Biochemist: The target is a CHRD domain-containing protein from Burkholderiales: MLTACSGGGALSSNTLTASLNGAQEIPPNASAATANGMATVDMATQVLTATVTSTGMAGTAAHIHNGAPGTNGPVVFPLTETPAGSGRWSTTVTLSGEELHLLQSGNYYFNIHSLIFPNGEIRGQIMARQPTRGGY

The starting nanobody, numbered sequentially like the target, is: EVQLQESGGGLVQAGGSLRLSCAASGRGFSTKVAGWFRQAPGKEREFVAEINPSGDKTYYADSVKGRFTISRDNAKNTVYLQMNSLKPEDTAVYYCAAPQSTWSGGIYWGQGTQVTVSS

In silico complex, binder last:
Amino acid sequence: MLTACSGGGALSSNTLTASLNGAQEIPPNASAATANGMATVDMATQVLTATVTSTGMAGTAAHIHNGAPGTNGPVVFPLTETPAGSGRWSTTVTLSGEELHLLQSGNYYFNIHSLIFPNGEIRGQIMARQPTRGGY
Amino acid sequence: EVQLQESGGGLVQAGGSLRLSCAASGRGFSTKVAGWFRQAPGKEREFVAEINPSGDKTYYADSVKGRFTISRDNAKNTVYLQMNSLKPEDTAVYYCAAPQSTWSGGIYWGQGTQVTVSS
Repeated sequence: MLTACSGGGALSSNTLTASLNGAQEIPPNASAATANGMATVDMATQVLTATVTSTGMAGTAAHIHNGAPGTNGPVVFPLTETPAGSGRWSTTVTLSGEELHLLQSGNYYFNIHSLIFPNGEIRGQIMARQPTRGGY
Repeated sequence: EVQLQESGGGLVQAGGSLRLSCAASGRGFSTKVAGWFRQAPGKEREFVAEINPSGDKTYYADSVKGRFTISRDNAKNTVYLQMNSLKPEDTAVYYCAAPQSTWSGGIYWGQGTQVTVSS
């Protein structure tokens, strides 16, 4: 659940995270590479800042894709590796209302491609933090 | 569009050496991973080596590790494969590879260069 806050020092952003590995690819692969991803949305501006930091691979491209877990979907946003070859990928984009809804509903995932796995070497769904079970 | 052209293949006796070159045309090659793959008759194309944009990280297939060295000269838009201690099982067409764009997972392939290692 995203929380919107008024300006002036109240929280105005949501943070979502992802853990990327080869087991989440479709089809799964045995790559030992991993990455941690973060997506922060400023709810007042709808600006998304997304970052992914990978280890154990030479990525050729990284993206946010639109697809539920267990499915492959189209590229929505490319990420840029800065510096080149570093494994540090990022993008900053302004989301439409539909894109924000898709992000918040868990339909976006990070994917990092390689020469060996041109359709994706490691993948992770972008998920909001879940409330504790007792907090219902 | 990026074009890749391999050169340096040929016939060599087992234990010999060859150096392959891959010249790239087009903008931005120095910011891209580049690699070498090979395909022997009747077999699938297989990974040989790859190198990151800055050239400081390299990865090799187990079958060539210690014998082959990948390198790059970004000023010349060129990637190299130094192949030492060649074996008959290294006989294949060698292809240079680089990614197409940030919006696709596609790969540009060269036309290939034949390496034949005689016993």

All structures and binding effects here are predicted rather than measured.

What does A34L+P53S+P99S do?

Structural biologist: Predicted affinity increases, making this the parent. Binder Pro53 rested against target Ala84 and Gly85; serine, which can donate a hydrogen bond, bonds to the Gly85 backbone. Binder position 34 still grazes target Leu115, and 99 still meets Thr60. Binder Asn52, Tyr59 and Trp103 gain hydrogen bonds to target Gly85, Met57 and His63, respectively, which may explain the improvement.

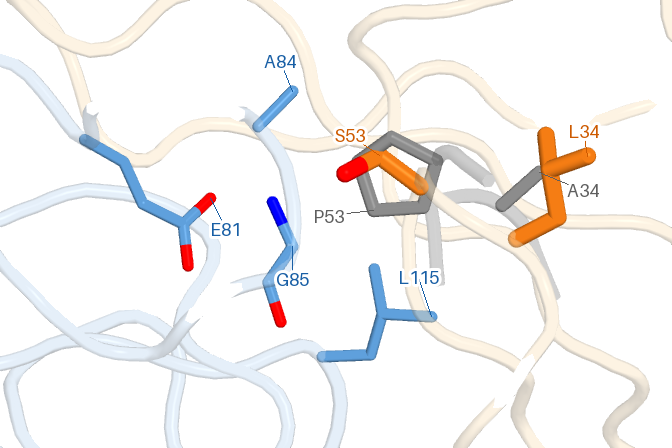
P53S and A34L near target Ala84, Gly85 and Leu115, with old side chains gray, new ones orange and target residues blue. Here and below, any dashes link polar atoms that lie close in one sampled model; a bond that most other predictions lack is treated as absent in the text.

Biochemist: What about N52Y+S53D?

Structural biologist: Predicted affinity is far lower, so the parent stays. Both CDR2 residues were hydrogen-bonded to the target's Gly85 backbone, and the variant cannot be placed reliably. A bulky ring or a negative charge may suit that loop poorly.

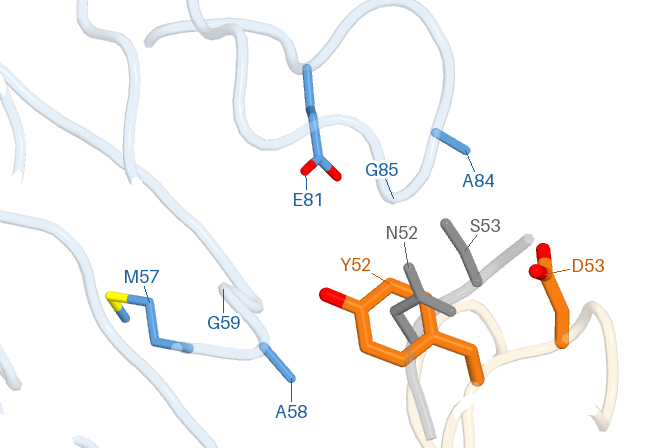
N52Y and S53D near target Ala58, Glu81 and Gly85.

Biochemist: And E50D+T102S+S104T?

Structural biologist: Predicted affinity is higher, and all three swaps carry forward. The shorter binder Asp50 only brushes target Ala58 and Leu115, whereas glutamate packed against Ala58. Binder Ser102 keeps its backbone hydrogen bond to target His63, and 104 still has no lasting contact. These contacts don't explain the gain.

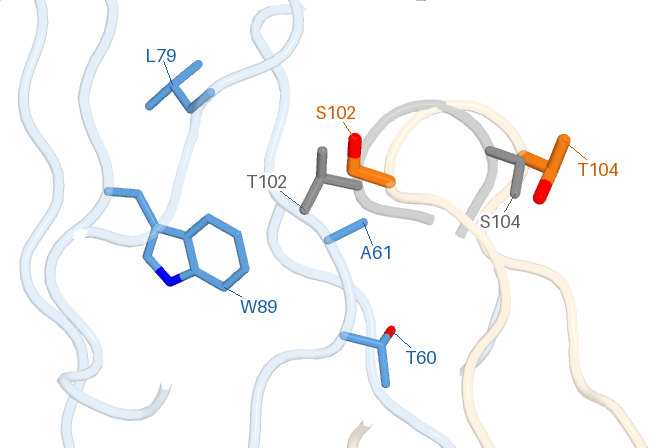
T102S and S104T near target Thr60, Ala61 and Trp89.

Biochemist: How does D50S+S102L fare?

Structural biologist: Predicted affinity decreases, and neither swap is kept. Binder Leu102 retains the bond to target His63 and adds packing against Pro78, while binder Ser50 loses a faint touch on target Ala58. Removing the acid or enlarging 102 may cost more than that packing returns.

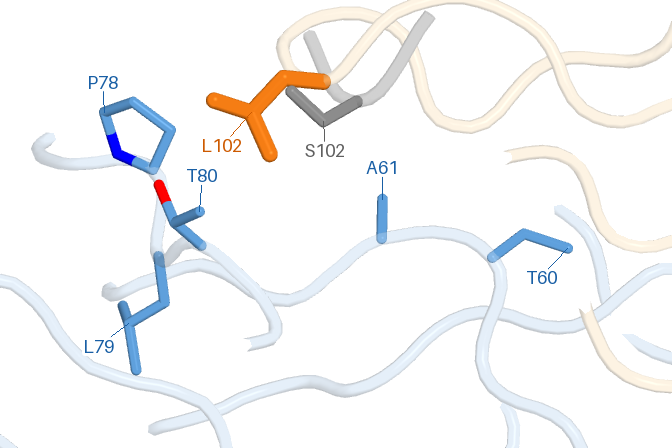
S102L near target Thr60, Ala61 and Pro78.

Biochemist: What happens with D50N+Y59F+I107L?

Structural biologist: Predicted affinity decreases sharply, so the parent stands. Binder Phe59 still covers target Gly56 through Ala58 but, lacking a hydroxyl, loses the bond to the Met57 backbone. Binder Leu107 keeps target Leu115 and loses Pro118, while binder Asn50 makes only glancing contacts. Either loss could matter, as could the missing charge.

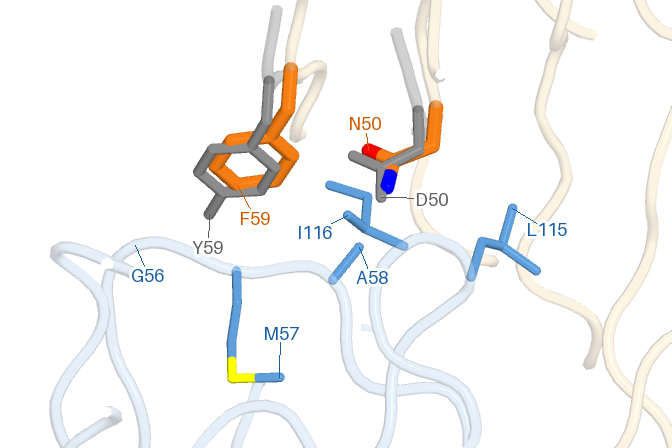
Y59F and D50N near target Met57, Ala58 and Leu115.

Biochemist: And the step K32R+K57F?

Structural biologist: Predicted affinity increases, giving a new parent. Binder Lys57 had no stable partner, whereas phenylalanine lies across target Gly56, Met57 and Ala58. A flat ring against that loop plausibly helps, since binder position 32 stays out of steady contact. Binder Tyr59 trades its Gly56 contact and Met57 bond for target Ile116. Binder Asn52 shifts its packing from target Gly85 to Ala58, and binder Ala97 meets target Leu115.

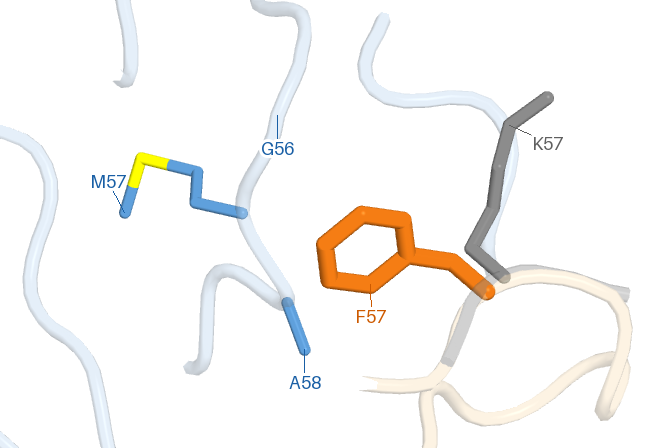
K57F beside target Gly56, Met57 and Ala58.

Biochemist: What comes of G35Y+A97M+S99N?

Structural biologist: Much lower predicted affinity, and the swaps are dropped. In the parent, binder Gly35 and Ala97 sit by target Leu115, and binder Ser99 against target Thr60. The variant has no trustworthy binding arrangement. Every swap adds bulk, so crowding is a reasonable guess.

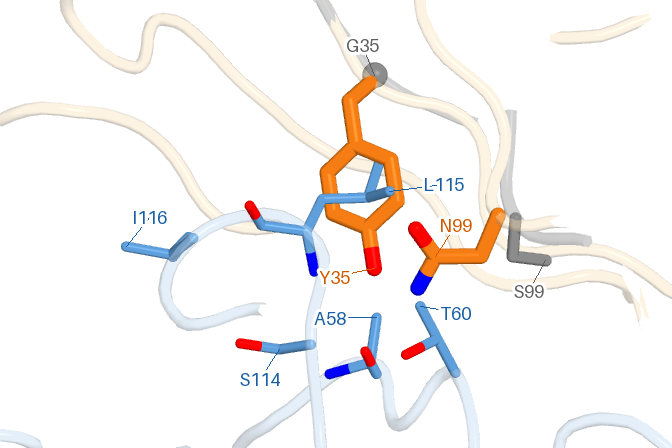
G35Y and S99N laid onto the parent's pose, near target Thr60 and Leu115.

Biochemist: How about V33I+D50E+I107Y?

Structural biologist: Predicted affinity is far lower, leaving the parent in place. Binder Val33 fitted against target Ala58, Thr60 and Leu115, and binder Ile107 against target Leu115 and Pro118. The new contacts are uncertain, but three larger side chains may overfill the space around Leu115.

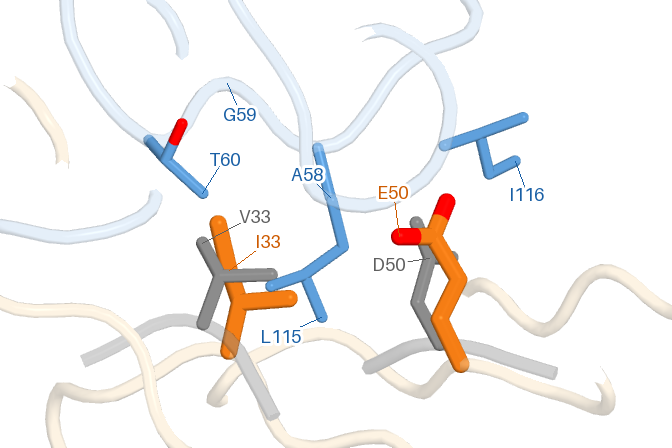
V33I and D50E near target Ala58, Thr60 and Leu115.

Biochemist: What does S53G+F57P+W103Y give?

Structural biologist: A large decrease in predicted affinity, so nothing carries forward. Binder Gly53 loses the hydrogen bond to target Gly85, and binder Pro57 leaves the target's Gly56 loop. Binder Tyr103 keeps its backbone bond to target His63 but loses Val75 and Pro78. Renewed packing of binder Asn52 against Gly85 apparently cannot compensate.

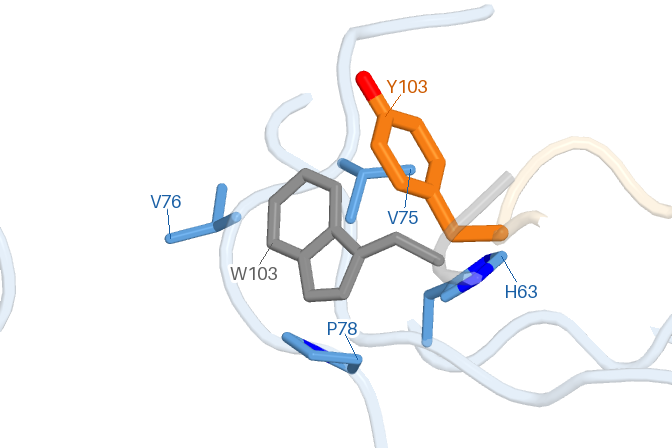
W103Y near target His63, Val75 and Pro78.

Biochemist: And T31V+V33A+S53D?

Structural biologist: Predicted affinity decreases greatly, and the parent is retained. No dependable complex emerges. Binder Thr31 only skimmed target Ala84, so likelier causes are alanine at 33 underfilling the space by target Leu115, or aspartate at 53 disrupting the bond to target Gly85.

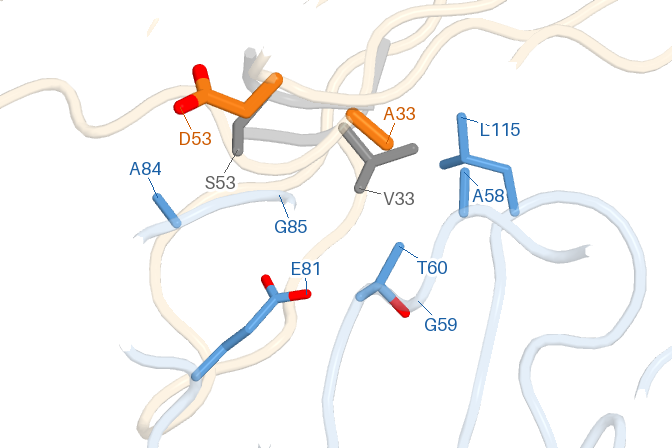
V33A and S53D near target Thr60, Gly85 and Leu115.

Biochemist: Where does S54T+Y59K+W103I lead?

Structural biologist: To higher predicted affinity and a new parent. Binder Tyr59 leaned on target Ile116; lysine instead forms a salt bridge with target Glu121 and a hydrogen bond to the Gly56 backbone. Binder Ile103 loses target Val75 but holds Pro78 and the His63 bond. Binder Thr54 remains peripheral, Ser102 gains target Trp89, and Asn52 loses target Ala58. The charge pairing is an attractive explanation, though this step doesn't isolate it.

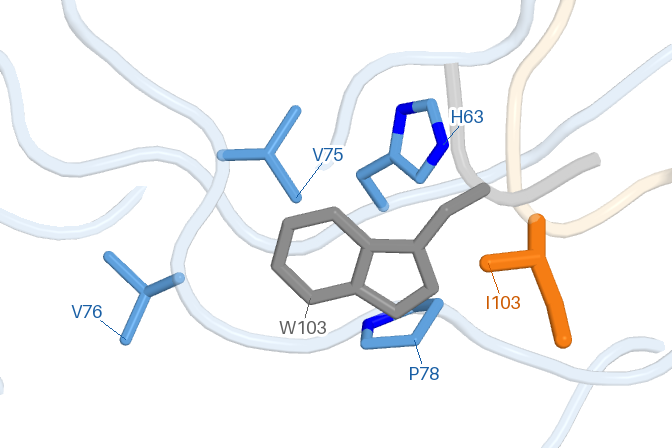
W103I near target His63, Val75 and Pro78.

Biochemist: What about V33Q+F57M+S99Y?

Structural biologist: Predicted affinity is much lower, so these are discarded. With the variant's placement unresolved, I can only infer why. Glutamine brings a polar group toward target Leu115, methionine removes the ring from the target's Gly56 loop, and tyrosine may crowd target Thr60, where serine fitted.

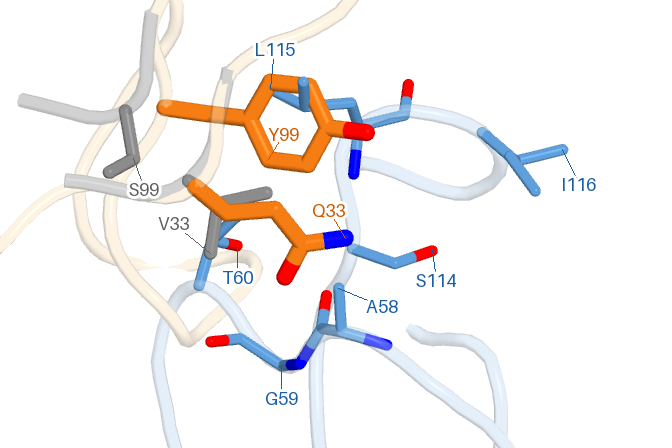
V33Q and S99Y laid onto the parent's pose, near target Ala58, Thr60 and Leu115.

Biochemist: How does T54K+K59R+S101V compare?

Structural biologist: Predicted affinity is essentially unchanged, and the parent stays. Binder Arg59 preserves the salt bridge to target Glu121, exchanging the Gly56 bond for packing against Met57 and Ile116. Binder Lys54 reaches target Gly85, Val101 loses light contact with target Thr60 and Ala61, and Ser102 loses target Trp89. Either positive residue seems workable at 59.

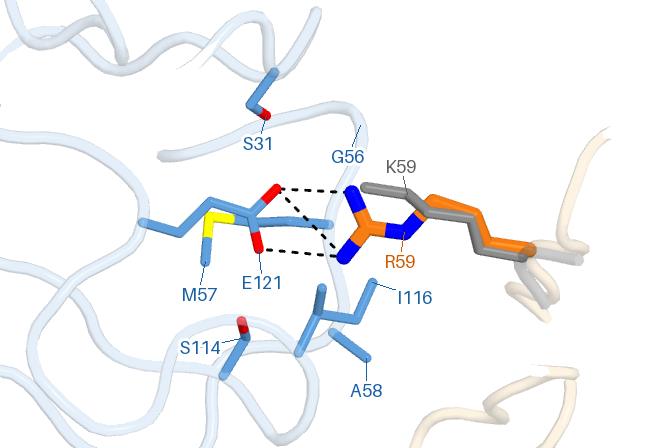
K59R near target Met57, Ile116 and Glu121.

Biochemist: And S53G+F57M+I107V?

Structural biologist: Predicted affinity decreases steeply, and none is adopted. Binder Gly53 gives up the bond to target Gly85. Methionine at binder 57 touches target Gly56 and Ala58 but misses Met57, while the shorter binder Val107 reaches target Leu115 but not Pro118. The losses probably add up.

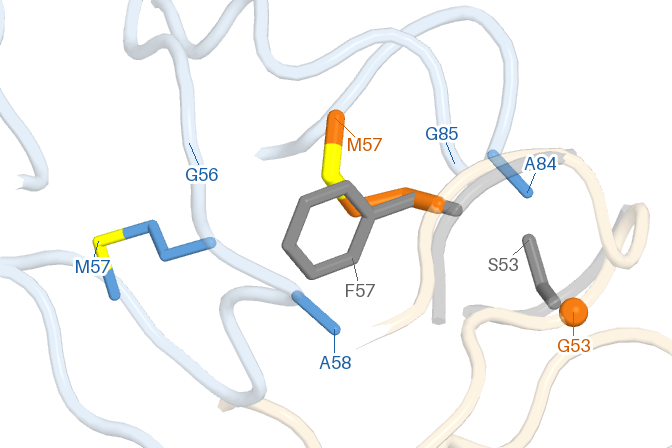
F57M and S53G near target Gly56, Met57, Ala58 and Gly85.

Biochemist: What does F57G+S99L do?

Structural biologist: Predicted affinity is far lower, so the parent holds. The variant settles into no convincing position. Glycine removes the ring that covered target Gly56 through Ala58, and leucine may be too large beside target Thr60.

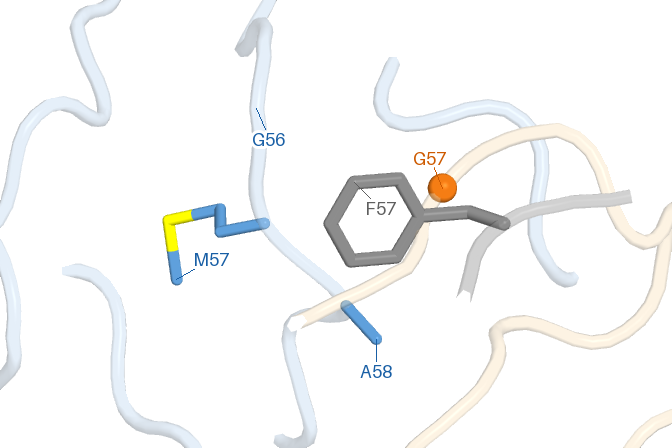
F57G beside target Gly56, Met57 and Ala58.

Biochemist: And the step N52E+S99T+S101Y?

Structural biologist: Predicted affinity decreases heavily, and the parent remains. The new geometry is unclear. Glutamate may break binder Asn52's bond to target Gly85, while branching at 99 or a ring at 101 could crowd target Thr60, which both serines bordered.

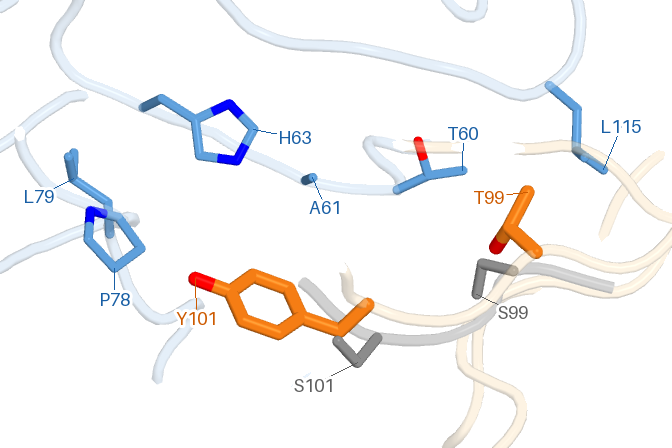
S101Y and S99T near target Thr60, Ala61 and His63.

Biochemist: Which design is best overall?

Structural biologist: The parent formed by S54T+Y59K+W103I, with a confidently modelled interface and far higher predicted affinity than the start: EVQLQESGGGLVQAGGSLRLSCAASGRGFSTRVLGWFRQAPGKEREFVADINSTGDFTKYADSVKGRFTISRDNAKNTVYLQMNSLKPEDTAVYYCAASQSSITGGIYWGQGTQVTVSS

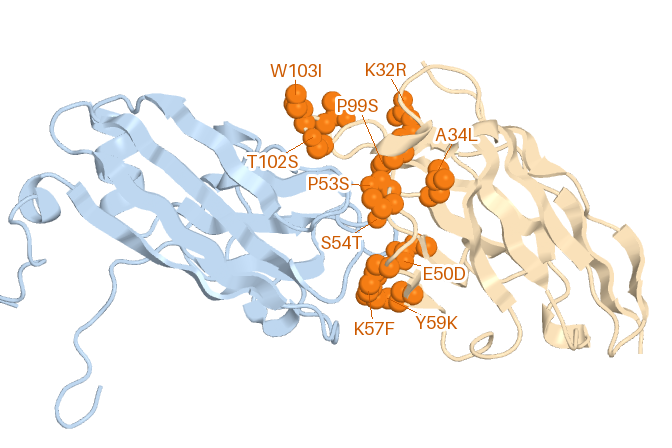
The whole final complex, with the target pale blue, the binder pale orange and side chains that differ from the start as orange spheres.

Biochemist: What does this target want from a binder?

Structural biologist: In CDR2, the predictions favor Asn52 and Ser53 bonding to the target's Gly85 backbone, a phenylalanine at 57 over target Gly56 through Ala58, and a positive side chain at 59 facing target Glu121.

They also favor a close hydrophobic fit: binder Val33, Phe37, Ala97 and Ile107 around target Leu115, with Ile107 reaching Pro118, and binder Phe47 against target Ile116. In CDR3, small serines at 99 and 102 meet target Thr60 and Trp89, while a hydrophobic residue at 103 covers target Pro78 and bonds through its backbone to His63.

Because the swaps came in groups, individual rules remain inferences. Still, the predictions argue against extra bulk at binder positions 35, 97 and 99, acids at 52 or 53, glycine at 53, and replacing Val33, Asp50, Phe57 or Ile107.